# Substitutions in a nanobody against ribosomal protein uL23

The target is the archaeal large ribosomal subunit protein uL23.

Target sequence: MEVDRAWEVIENPHMTEQAMDMIDQENKLVLMVDLEADKNQVQDAIETLFDVTVEKVNTNITSSAKKKAFVRLSPSDDAMDLATELGMM

Starting nanobody, numbered sequentially along the chain: EVQLVESGGGLVQPGRSLTLSCAASGFTVSDRKFGWYRQAPGKQRELVAAILLEFTLYADSVKGRFTISRDNAKNSIYLQMNSLRPEDTALYYCAAAPGGGKPDYWGQGTQVTVSS

Here is the predicted structure of the unmutated complex.
Amino acid sequence: MEVDRAWEVIENPHMTEQAMDMIDQENKLVLMVDLEADKNQVQDAIETLFDVTVEKVNTNITSSAKKKAFVRLSPSDDAMDLATELGMM
Amino acid sequence: EVQLVESGGGLVQPGRSLTLSCAASGFTVSDRKFGWYRQAPGKQRELVAAILLEFTLYADSVKGRFTISRDNAKNSIYLQMNSLRPEDTALYYCAAAPGGGKPDYWGQGTQVTVSS
Repeated sequence: MEVDRAWEVIENPHMTEQAMDMIDQENKLVLMVDLEADKNQVQDAIETLFDVTVEKVNTNITSSAKKKAFVRLSPSDDAMDLATELGMM
Repeated sequence: EVQLVESGGGLVQPGRSLTLSCAASGFTVSDRKFGWYRQAPGKQRELVAAILLEFTLYADSVKGRFTISRDNAKNSIYLQMNSLRPEDTALYYCAAAPGGGKPDYWGQGTQVTVSS
């Protein structure tokens, strides 16, 4: 995926207490993403921007018509390190 | 009302430096997506540099020469452009997505011309 497209897919981190717990407990980041992006596009964008390997993406659409992505990284990557690099910590 | 105002463009010789500024009003810059884009005549607008929280990214053509930064106290975003080349000649835009997603607020642009 081209870097500028990947930048458009990723909107902002979701930083609720539950989302922050997932980083440590499940190796998982929660991000708001482009409503029109599918799971594969979200995975590709994350791998393009952050140079990590994604194990799985789940998405849901919120009541405010936004898309929330739950991004589990492979065991070879640490979601806590990525969250620190993003300035979430 | 959201507004973005770019400044700092001009005519410079190759190898010189410029600092572009983007003053934001109508929202705070601290936790929003921002990008610097440029468009040369006859070309599509391209992303040059972007920032979200502490994460920054750059187009390959400008890595090591350009630096994006944020000043929360001045509610402003900057682009430091070093070692300028003729191919950096373009109209430079600041863009924001205060609600997330694709950039939907754009400045009017500031012209950067790099020529001998």

Every structure and binding outcome here is predicted by computation, and none has been measured.

## Design 1

Q: What does p.Gly101Pro do in the binder's CDR3?

A: Computed binding goes up. Glycine only grazes target Glu11, whereas proline rests against both Glu11 and Asp34. Its ring probably adds contact surface and may steady the loop. This design becomes the parent, the best so far, on which substitutions are made and judged.

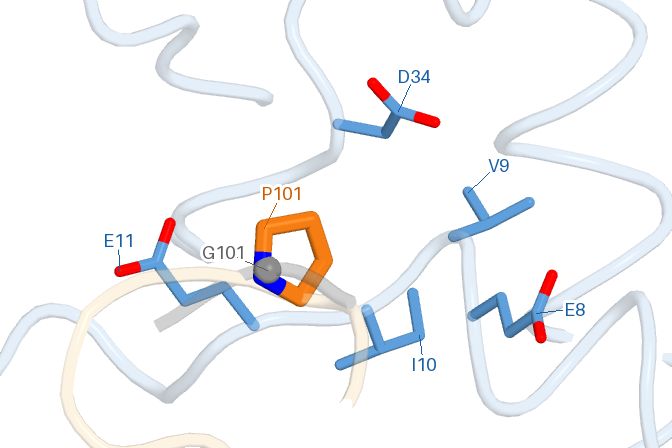
The p.Gly101Pro site, with the old residue in gray, the new one in orange and target residues, including Glu11 and Asp34, in blue. In every panel, a dashed line is a polar contact in that particular model; the text goes by what most predictions agree on, which may be fewer bonds.

## Design 2

Q: How does p.Glu54Leu in CDR2 fare?

A: Computed binding holds about level, so the parent stays. Either residue lies against target Leu86 and Gly87 and forms a backbone-to-backbone hydrogen bond with Leu86. That bond needs no particular side chain, which may explain why removing the charge matters little.

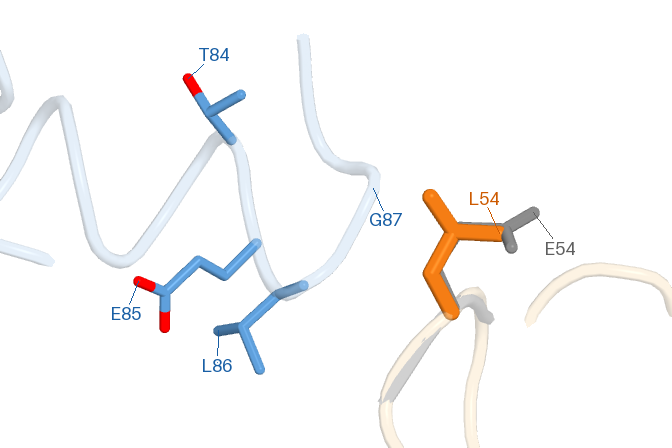
Substitution p.Glu54Leu beside target Leu86 and Gly87.

## Design 3

Q: What follows from p.Phe55Asn + p.Gly100Ile + p.Pro101Ser?

A: Computed binding goes down sharply, and the set is dropped. In the parent, CDR2's Phe55 nestles among target Trp7, Leu49, Phe50 and Leu86, a hydrophobic patch that should suit polar asparagine poorly. CDR3 also loses a flexible glycine and the proline ring. The variant cannot be placed reliably on the target, so the cause remains uncertain.

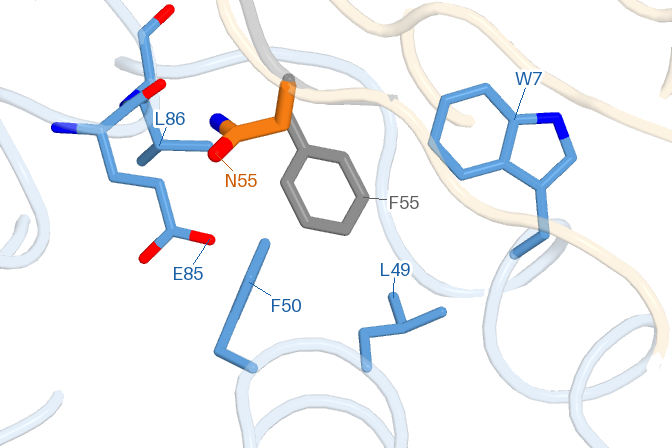
Substitution p.Phe55Asn, laid onto the parent's pose, with target Trp7, Leu49, Phe50 and Leu86.

## Design 4

Q: What about p.Ile51Tyr + p.Leu53Ile + p.Gly99Phe?

A: The trio sends computed binding down and is not kept. In CDR2, Tyr51 gains a backbone hydrogen bond to target Trp7, but Ile53 only brushes target Pro13, where leucine sat snugly. CDR3's residue 99 loses its backbone hydrogen bond to target Lys66.

Elsewhere, binder Leu52 shifts from target Trp7 to Ile10 and Leu86, binder Phe55 leaves Trp7 while Pro103 meets it, and binder Glu54 loses its backbone bond to Leu86. The added bulk may be displacing the loops.

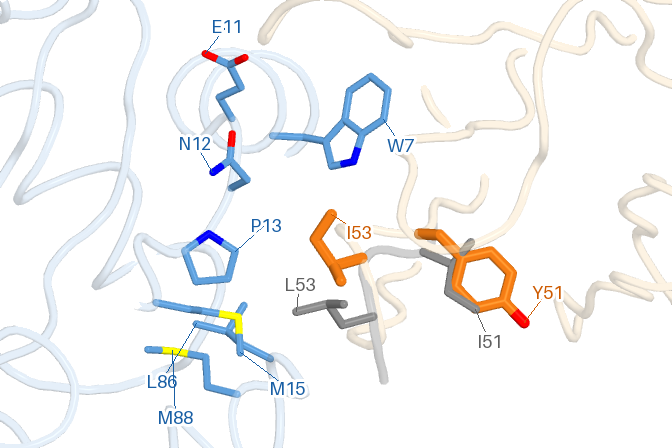
Substitutions p.Leu53Ile + p.Ile51Tyr near target Trp7, Pro13 and Leu86.

## Design 5

Q: How does the binder respond to p.Phe55Ile + p.Leu57Tyr + p.Gly100Lys?

A: Computed binding goes far down, and the parent stands. No dependable complex emerges. Isoleucine may fill the hydrophobic patch less well than Phe55, while lysine puts a long, charged chain where glycine skims target Glu11 and Lys66. The parent's Leu57, against target Val3 and Trp7, changes too, and these effects cannot be separated.

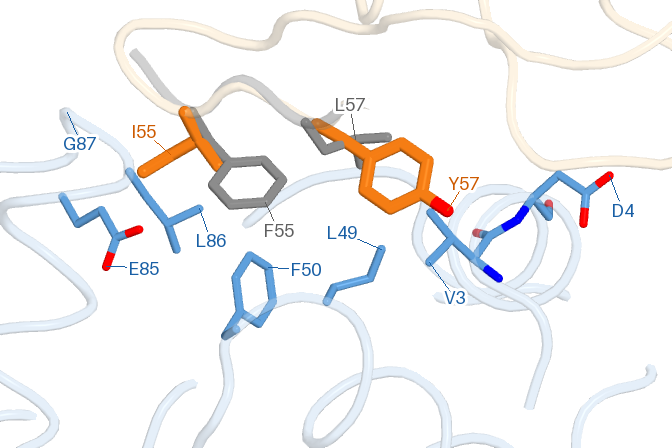
Substitutions p.Phe55Ile + p.Leu57Tyr, overlaid on the parent's pose, near target Val3, Leu49 and Phe50.

## Design 6

Q: What comes of p.Phe34Tyr + p.Glu54Ser + p.Phe55Met?

A: These take computed binding steeply down and are discarded. The new contacts cannot be trusted. Methionine is hydrophobic but lacks the flat ring that Phe55 sets against target Trp7 and Phe50. Binder Phe34 in CDR1 hardly reaches Trp7, so any effect of its added hydroxyl may arise within the nanobody.

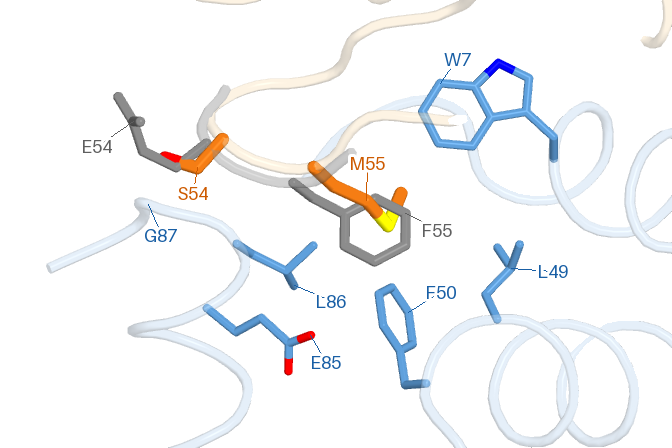
Substitutions p.Phe55Met + p.Glu54Ser with target Trp7, Phe50 and Leu86.

## Design 7

Q: Where does p.Phe34Trp + p.Ala50Ser + p.Gly100Phe lead?

A: Computed binding goes down a long way, leaving the parent in place. The binder's position on the target becomes uncertain. Serine adds polarity where CDR2's Ala50 presses on target Trp7, and larger residues at binder positions 34 and 100 could crowd the fold or distort CDR3. Any of these might contribute.

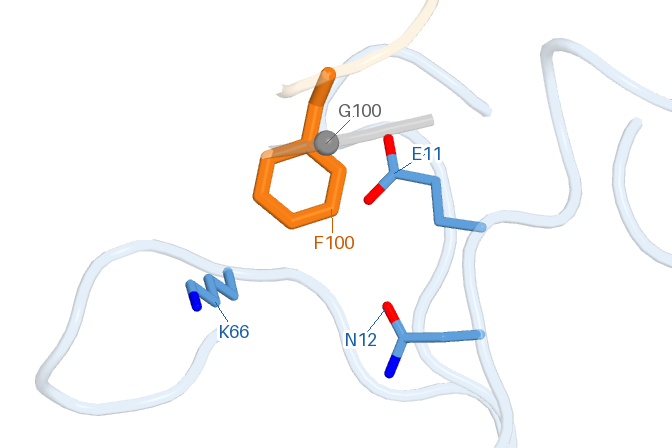
Substitution p.Gly100Phe near target Glu11, Asn12 and Lys66.

## Design 8

Q: What happens with p.Ile51Val + p.Glu54Asp + p.Leu57Tyr, all in CDR2?

A: Computed binding is essentially unchanged, and the parent remains. Val51, like isoleucine, scarcely meets target Trp7. The shorter Asp54 stops packing against target Leu86 but keeps the backbone bond, while Tyr57 retains target Val3 and gives up Trp7. In this combination, the lost contacts seem dispensable.

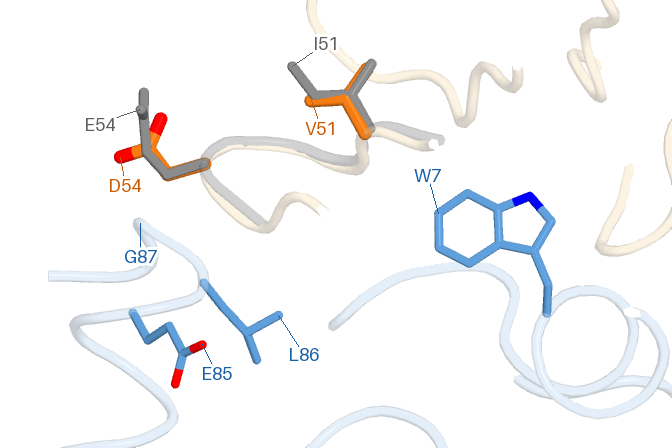
Substitutions p.Glu54Asp + p.Ile51Val with target Trp7, Leu86 and Gly87.

## Design 9

Q: What is the effect of p.Phe34Met + p.Leu57Val + p.Pro101Ala?

A: There is little change in computed binding, so none is adopted. Met34 has no lasting contact with the target. Val57 keeps target Trp7 and trades Val3 for Leu49, one hydrophobic neighbor for another. Ala101 meets target Glu11 and Asp34 as proline does, suggesting that a methyl group can provide this contact.

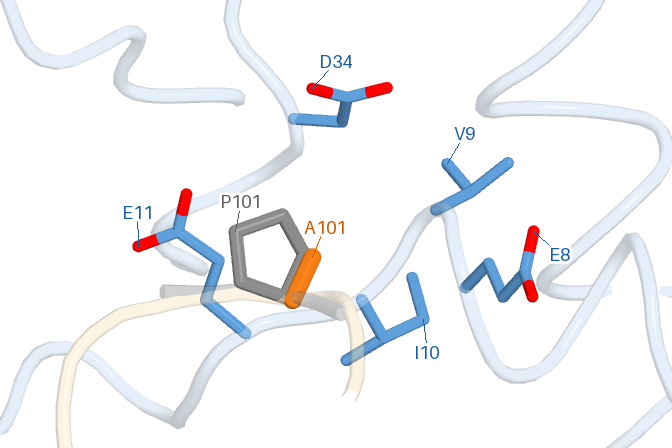
Substitution p.Pro101Ala beside target Glu11 and Asp34.

## Design 10

Q: How does p.Lys33His in CDR1 turn out?

A: This single substitution drives computed binding far down and is rejected. Lys33 hydrogen-bonds to the backbone of target Trp7 and Ile10 while lying along Trp7 and Glu11. With histidine, no credible arrangement is predicted. Shorter and mostly uncharged, it probably cannot reach and satisfy the backbone carbonyls as lysine's amino group does.

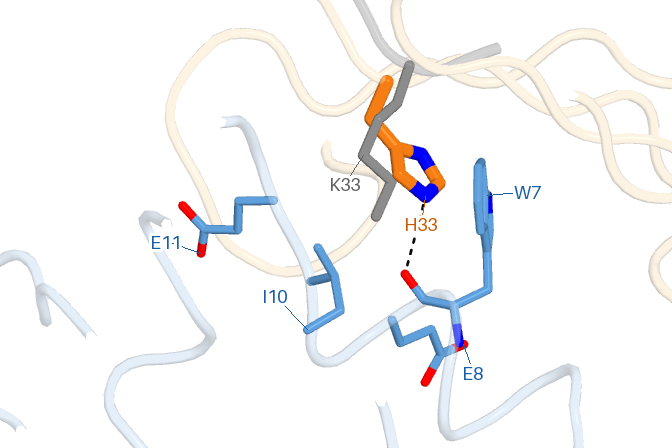
Substitution p.Lys33His with target Trp7, Ile10 and Glu11.

## Design 11

Q: What does p.Ser30Asp + p.Leu57Val + p.Gly99Asn do?

A: Computed binding goes up, and all three enter the parent. Val57 again swaps target Val3 for Leu49 while holding Trp7. Binder residue 30 makes no steady contact before or after, and Asn99 preserves the backbone bond to target Lys66. Valine's new packing could help, but it also appears in the neutral Design 9, so the contacts do not settle the cause.

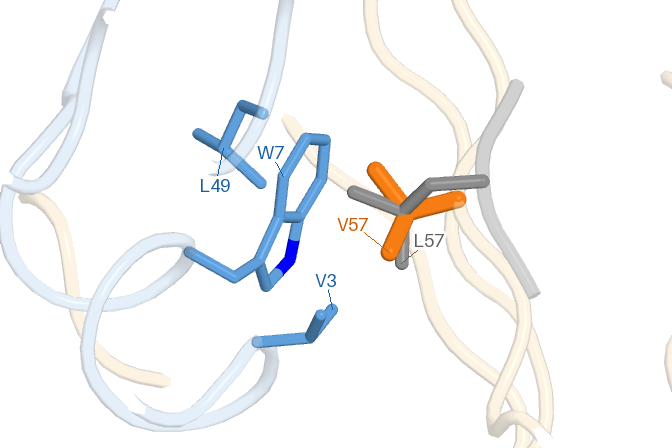
Substitution p.Leu57Val among target Val3, Trp7 and Leu49.

## Design 12

Q: What does p.Glu54Leu do on this parent?

A: It leaves computed binding about where it was and is not retained. The backbone bond to target Leu86 and the packing against Leu86 and Gly87 persist, again suggesting that the main chain does most of the work here.

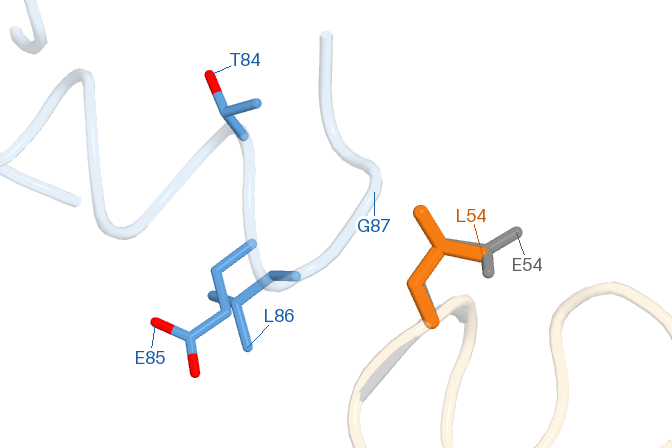
Substitution p.Glu54Leu alongside target residues Thr84 to Gly87.

## Design 13

Q: How does p.Asp31Asn + p.Leu52Ser + p.Pro101Asn fare?

A: Computed binding goes down heavily, so the parent is kept. CDR2's Leu52 covers target Trp7 and Pro13, nonpolar rings that a small, polar serine would likely leave exposed. Proline's fit against target Glu11 and Asp34 is also at stake, whereas binder Asp31 has no stable contact to lose. Without a reliable model of the variant, the blame cannot be assigned.

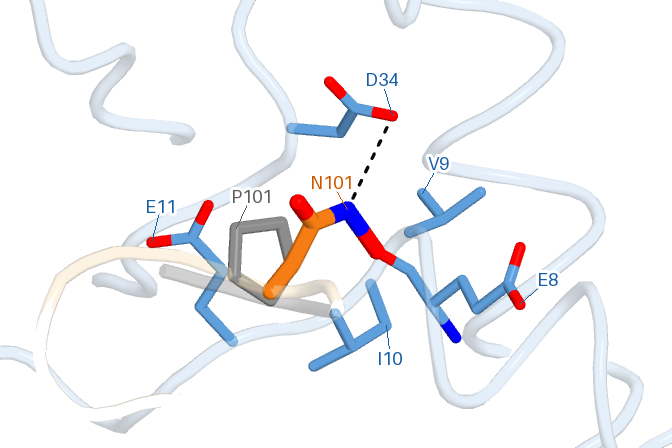
Substitution p.Pro101Asn near target Glu11 and Asp34.

## Design 14

Q: What results from p.Asp31Gly + p.Pro98Leu + p.Pro101Ala?

A: Together they bring computed binding up and form the new parent. Ala101 touches target Val9 as well as Glu11 and Asp34, while binder residues 31 and 98 still make no steady contact. However, binder Lys33 stops packing against Glu11, binder Glu54 against target Leu86, and binder Asn99 loses its bond to target Lys66. The contacts hardly explain the gain, which may reflect altered loop flexibility.

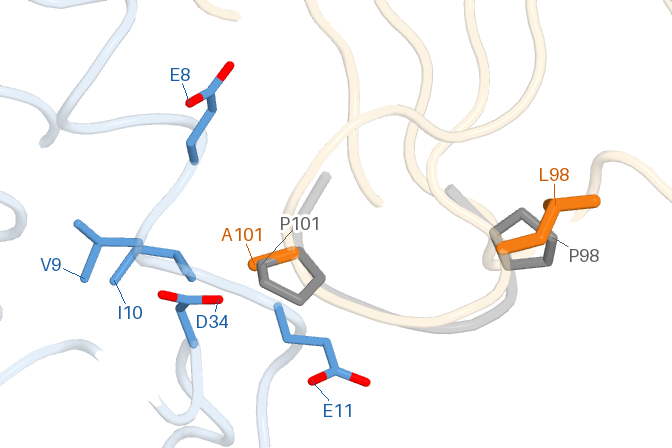
Substitutions p.Pro101Ala + p.Pro98Leu with target Val9, Glu11 and Asp34.

## Design 15

Q: And p.Glu54Leu in this background?

A: Computed binding stays roughly the same, as the backbone bond to target Leu86 does. Leucine restores packing against Leu86 alongside Gly87, but that contact apparently adds little. The parent keeps its glutamate.

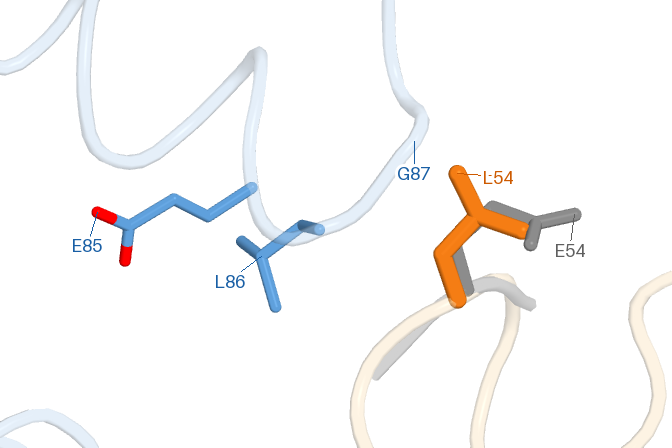
Substitution p.Glu54Leu next to target Glu85, Leu86 and Gly87.

## Design 16

Q: What happens with p.Leu53Val + p.Phe55Met + p.Lys102Arg?

A: Computed binding goes down, and the set is left behind. Val53 contacts target Leu86 in place of Pro13. Met55 keeps phenylalanine's neighbors and adds a backbone bond to target Glu85, but binder Glu54 loses its own to Leu86. In CDR3, Arg102 preserves lysine's contact with target Glu8 and salt bridge to Asp34. A shift in how CDR2 sits is therefore a plausible cause.

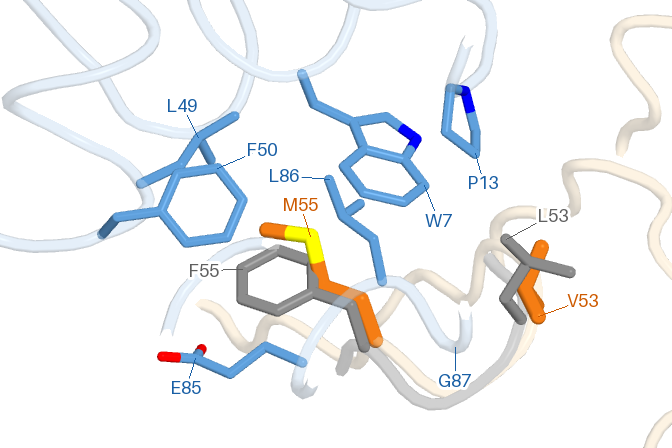
Substitutions p.Phe55Met + p.Leu53Val near target Trp7, Pro13, Glu85 and Leu86.

## Design 17

Q: What does p.Ala101His do in CDR3?

A: Histidine takes computed binding down, so alanine stays. It gains hydrogen bonds to target Asp34 and the backbone of Glu8, and lies against Glu8 in place of Val9. Meanwhile, binder Lys102 loses its salt bridge to Asp34. The new bonds may not repay the cost of fitting a larger, polar ring here.

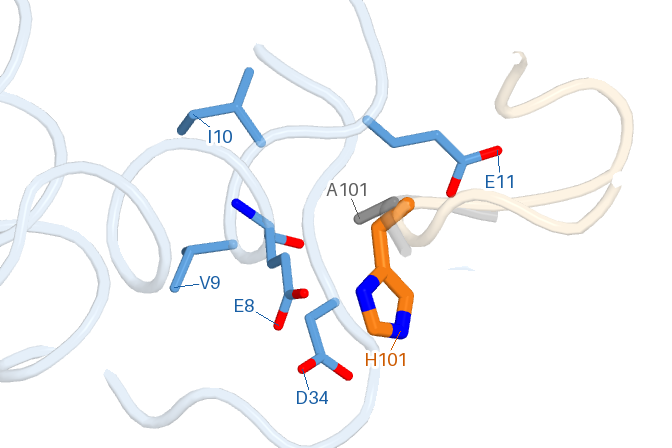
Substitution p.Ala101His with target Glu8, Val9 and Asp34.

## Design 18

Q: What comes of p.Phe34Met + p.Glu54Leu + p.Ala101Pro?

A: Computed binding goes up, making this the parent. Met34 gives up a faint touch on target Trp7, Leu54 keeps glutamate's contacts, and Pro101 holds target Glu11 and Asp34 but loses Val9. No new contact accounts for the gain. A stiffer CDR3 or better internal packing is possible.

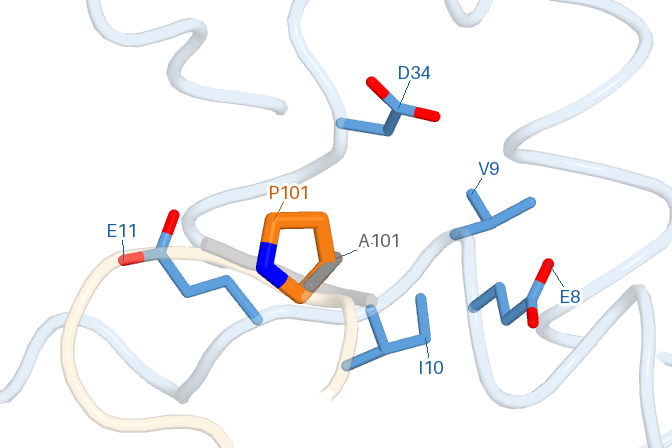
Substitution p.Ala101Pro beside target Val9, Glu11 and Asp34.

## Design 19

Q: How does p.Lys102Glu in CDR3 turn out?

A: Computed binding goes sharply down, and lysine is retained. Both side chains lie against target Glu8, but glutamate brings a negative charge close to the acidic Glu8 and Asp34. Repulsion is the likely cause, and new packing between binder Leu54 and target Leu86 does not offset it.

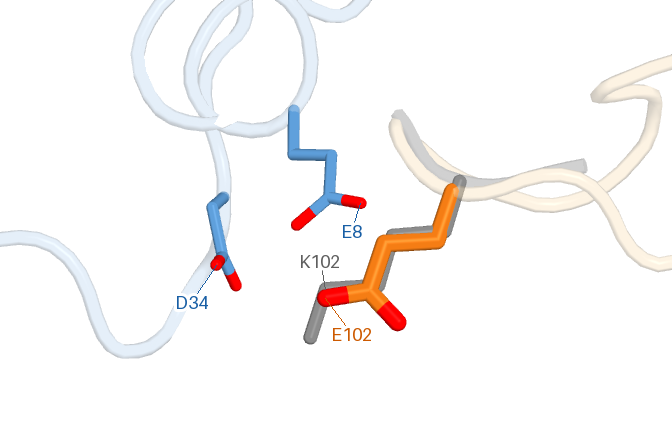
Substitution p.Lys102Glu with target Glu8 and Asp34.

## The final design and what the target favors

Design 18 is the best overall, with computed binding far above the start and a confidently predicted interface. It carries p.Ser30Asp + p.Asp31Gly + p.Phe34Met + p.Glu54Leu + p.Leu57Val + p.Pro98Leu + p.Gly99Asn + p.Gly101Pro.

Final sequence: EVQLVESGGGLVQPGRSLTLSCAASGFTVDGRKMGWYRQAPGKQRELVAAILLLFTVYADSVKGRFTISRDNAKNSIYLQMNSLRPEDTALYYCAAALNGPKPDYWGQGTQVTVSS

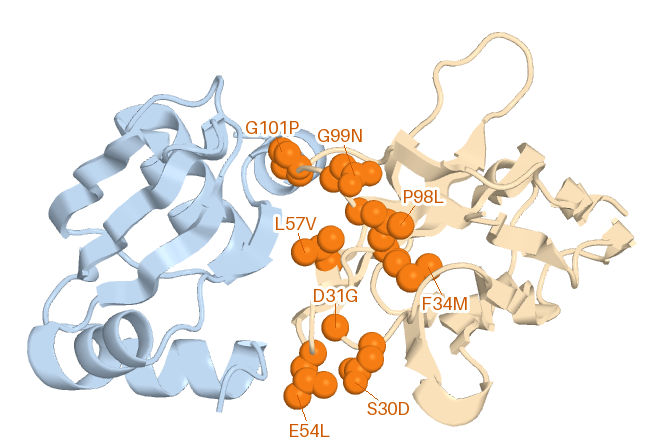
The whole final complex, with the target in pale blue, the binder in pale orange and side chains that differ from the start as orange spheres.

The predictions favor a hydrophobic cradle for target Trp7, built from the binder's framework Leu47 and CDR2's Ala50, Leu52, Phe55 and Val57. Phe55 also reaches target Leu49, Phe50 and Leu86, and binder Leu53 covers target Pro13. Binder position 54 accepts glutamate, aspartate or leucine, each keeping the backbone bond to Leu86.

On the polar side, they favor lysine at binder position 33 to reach the target backbone, a compact proline or alanine at 101, and a positive residue at 102 near target Glu8 and Asp34.

The clearest things to avoid in the binder are histidine at 33 or 101 and glutamate at 102, each of which lowers computed binding on its own. Replacing Phe55, enlarging Gly100 or putting serine at 50 or 52 also looks unfavorable, though that evidence comes only from combined substitutions.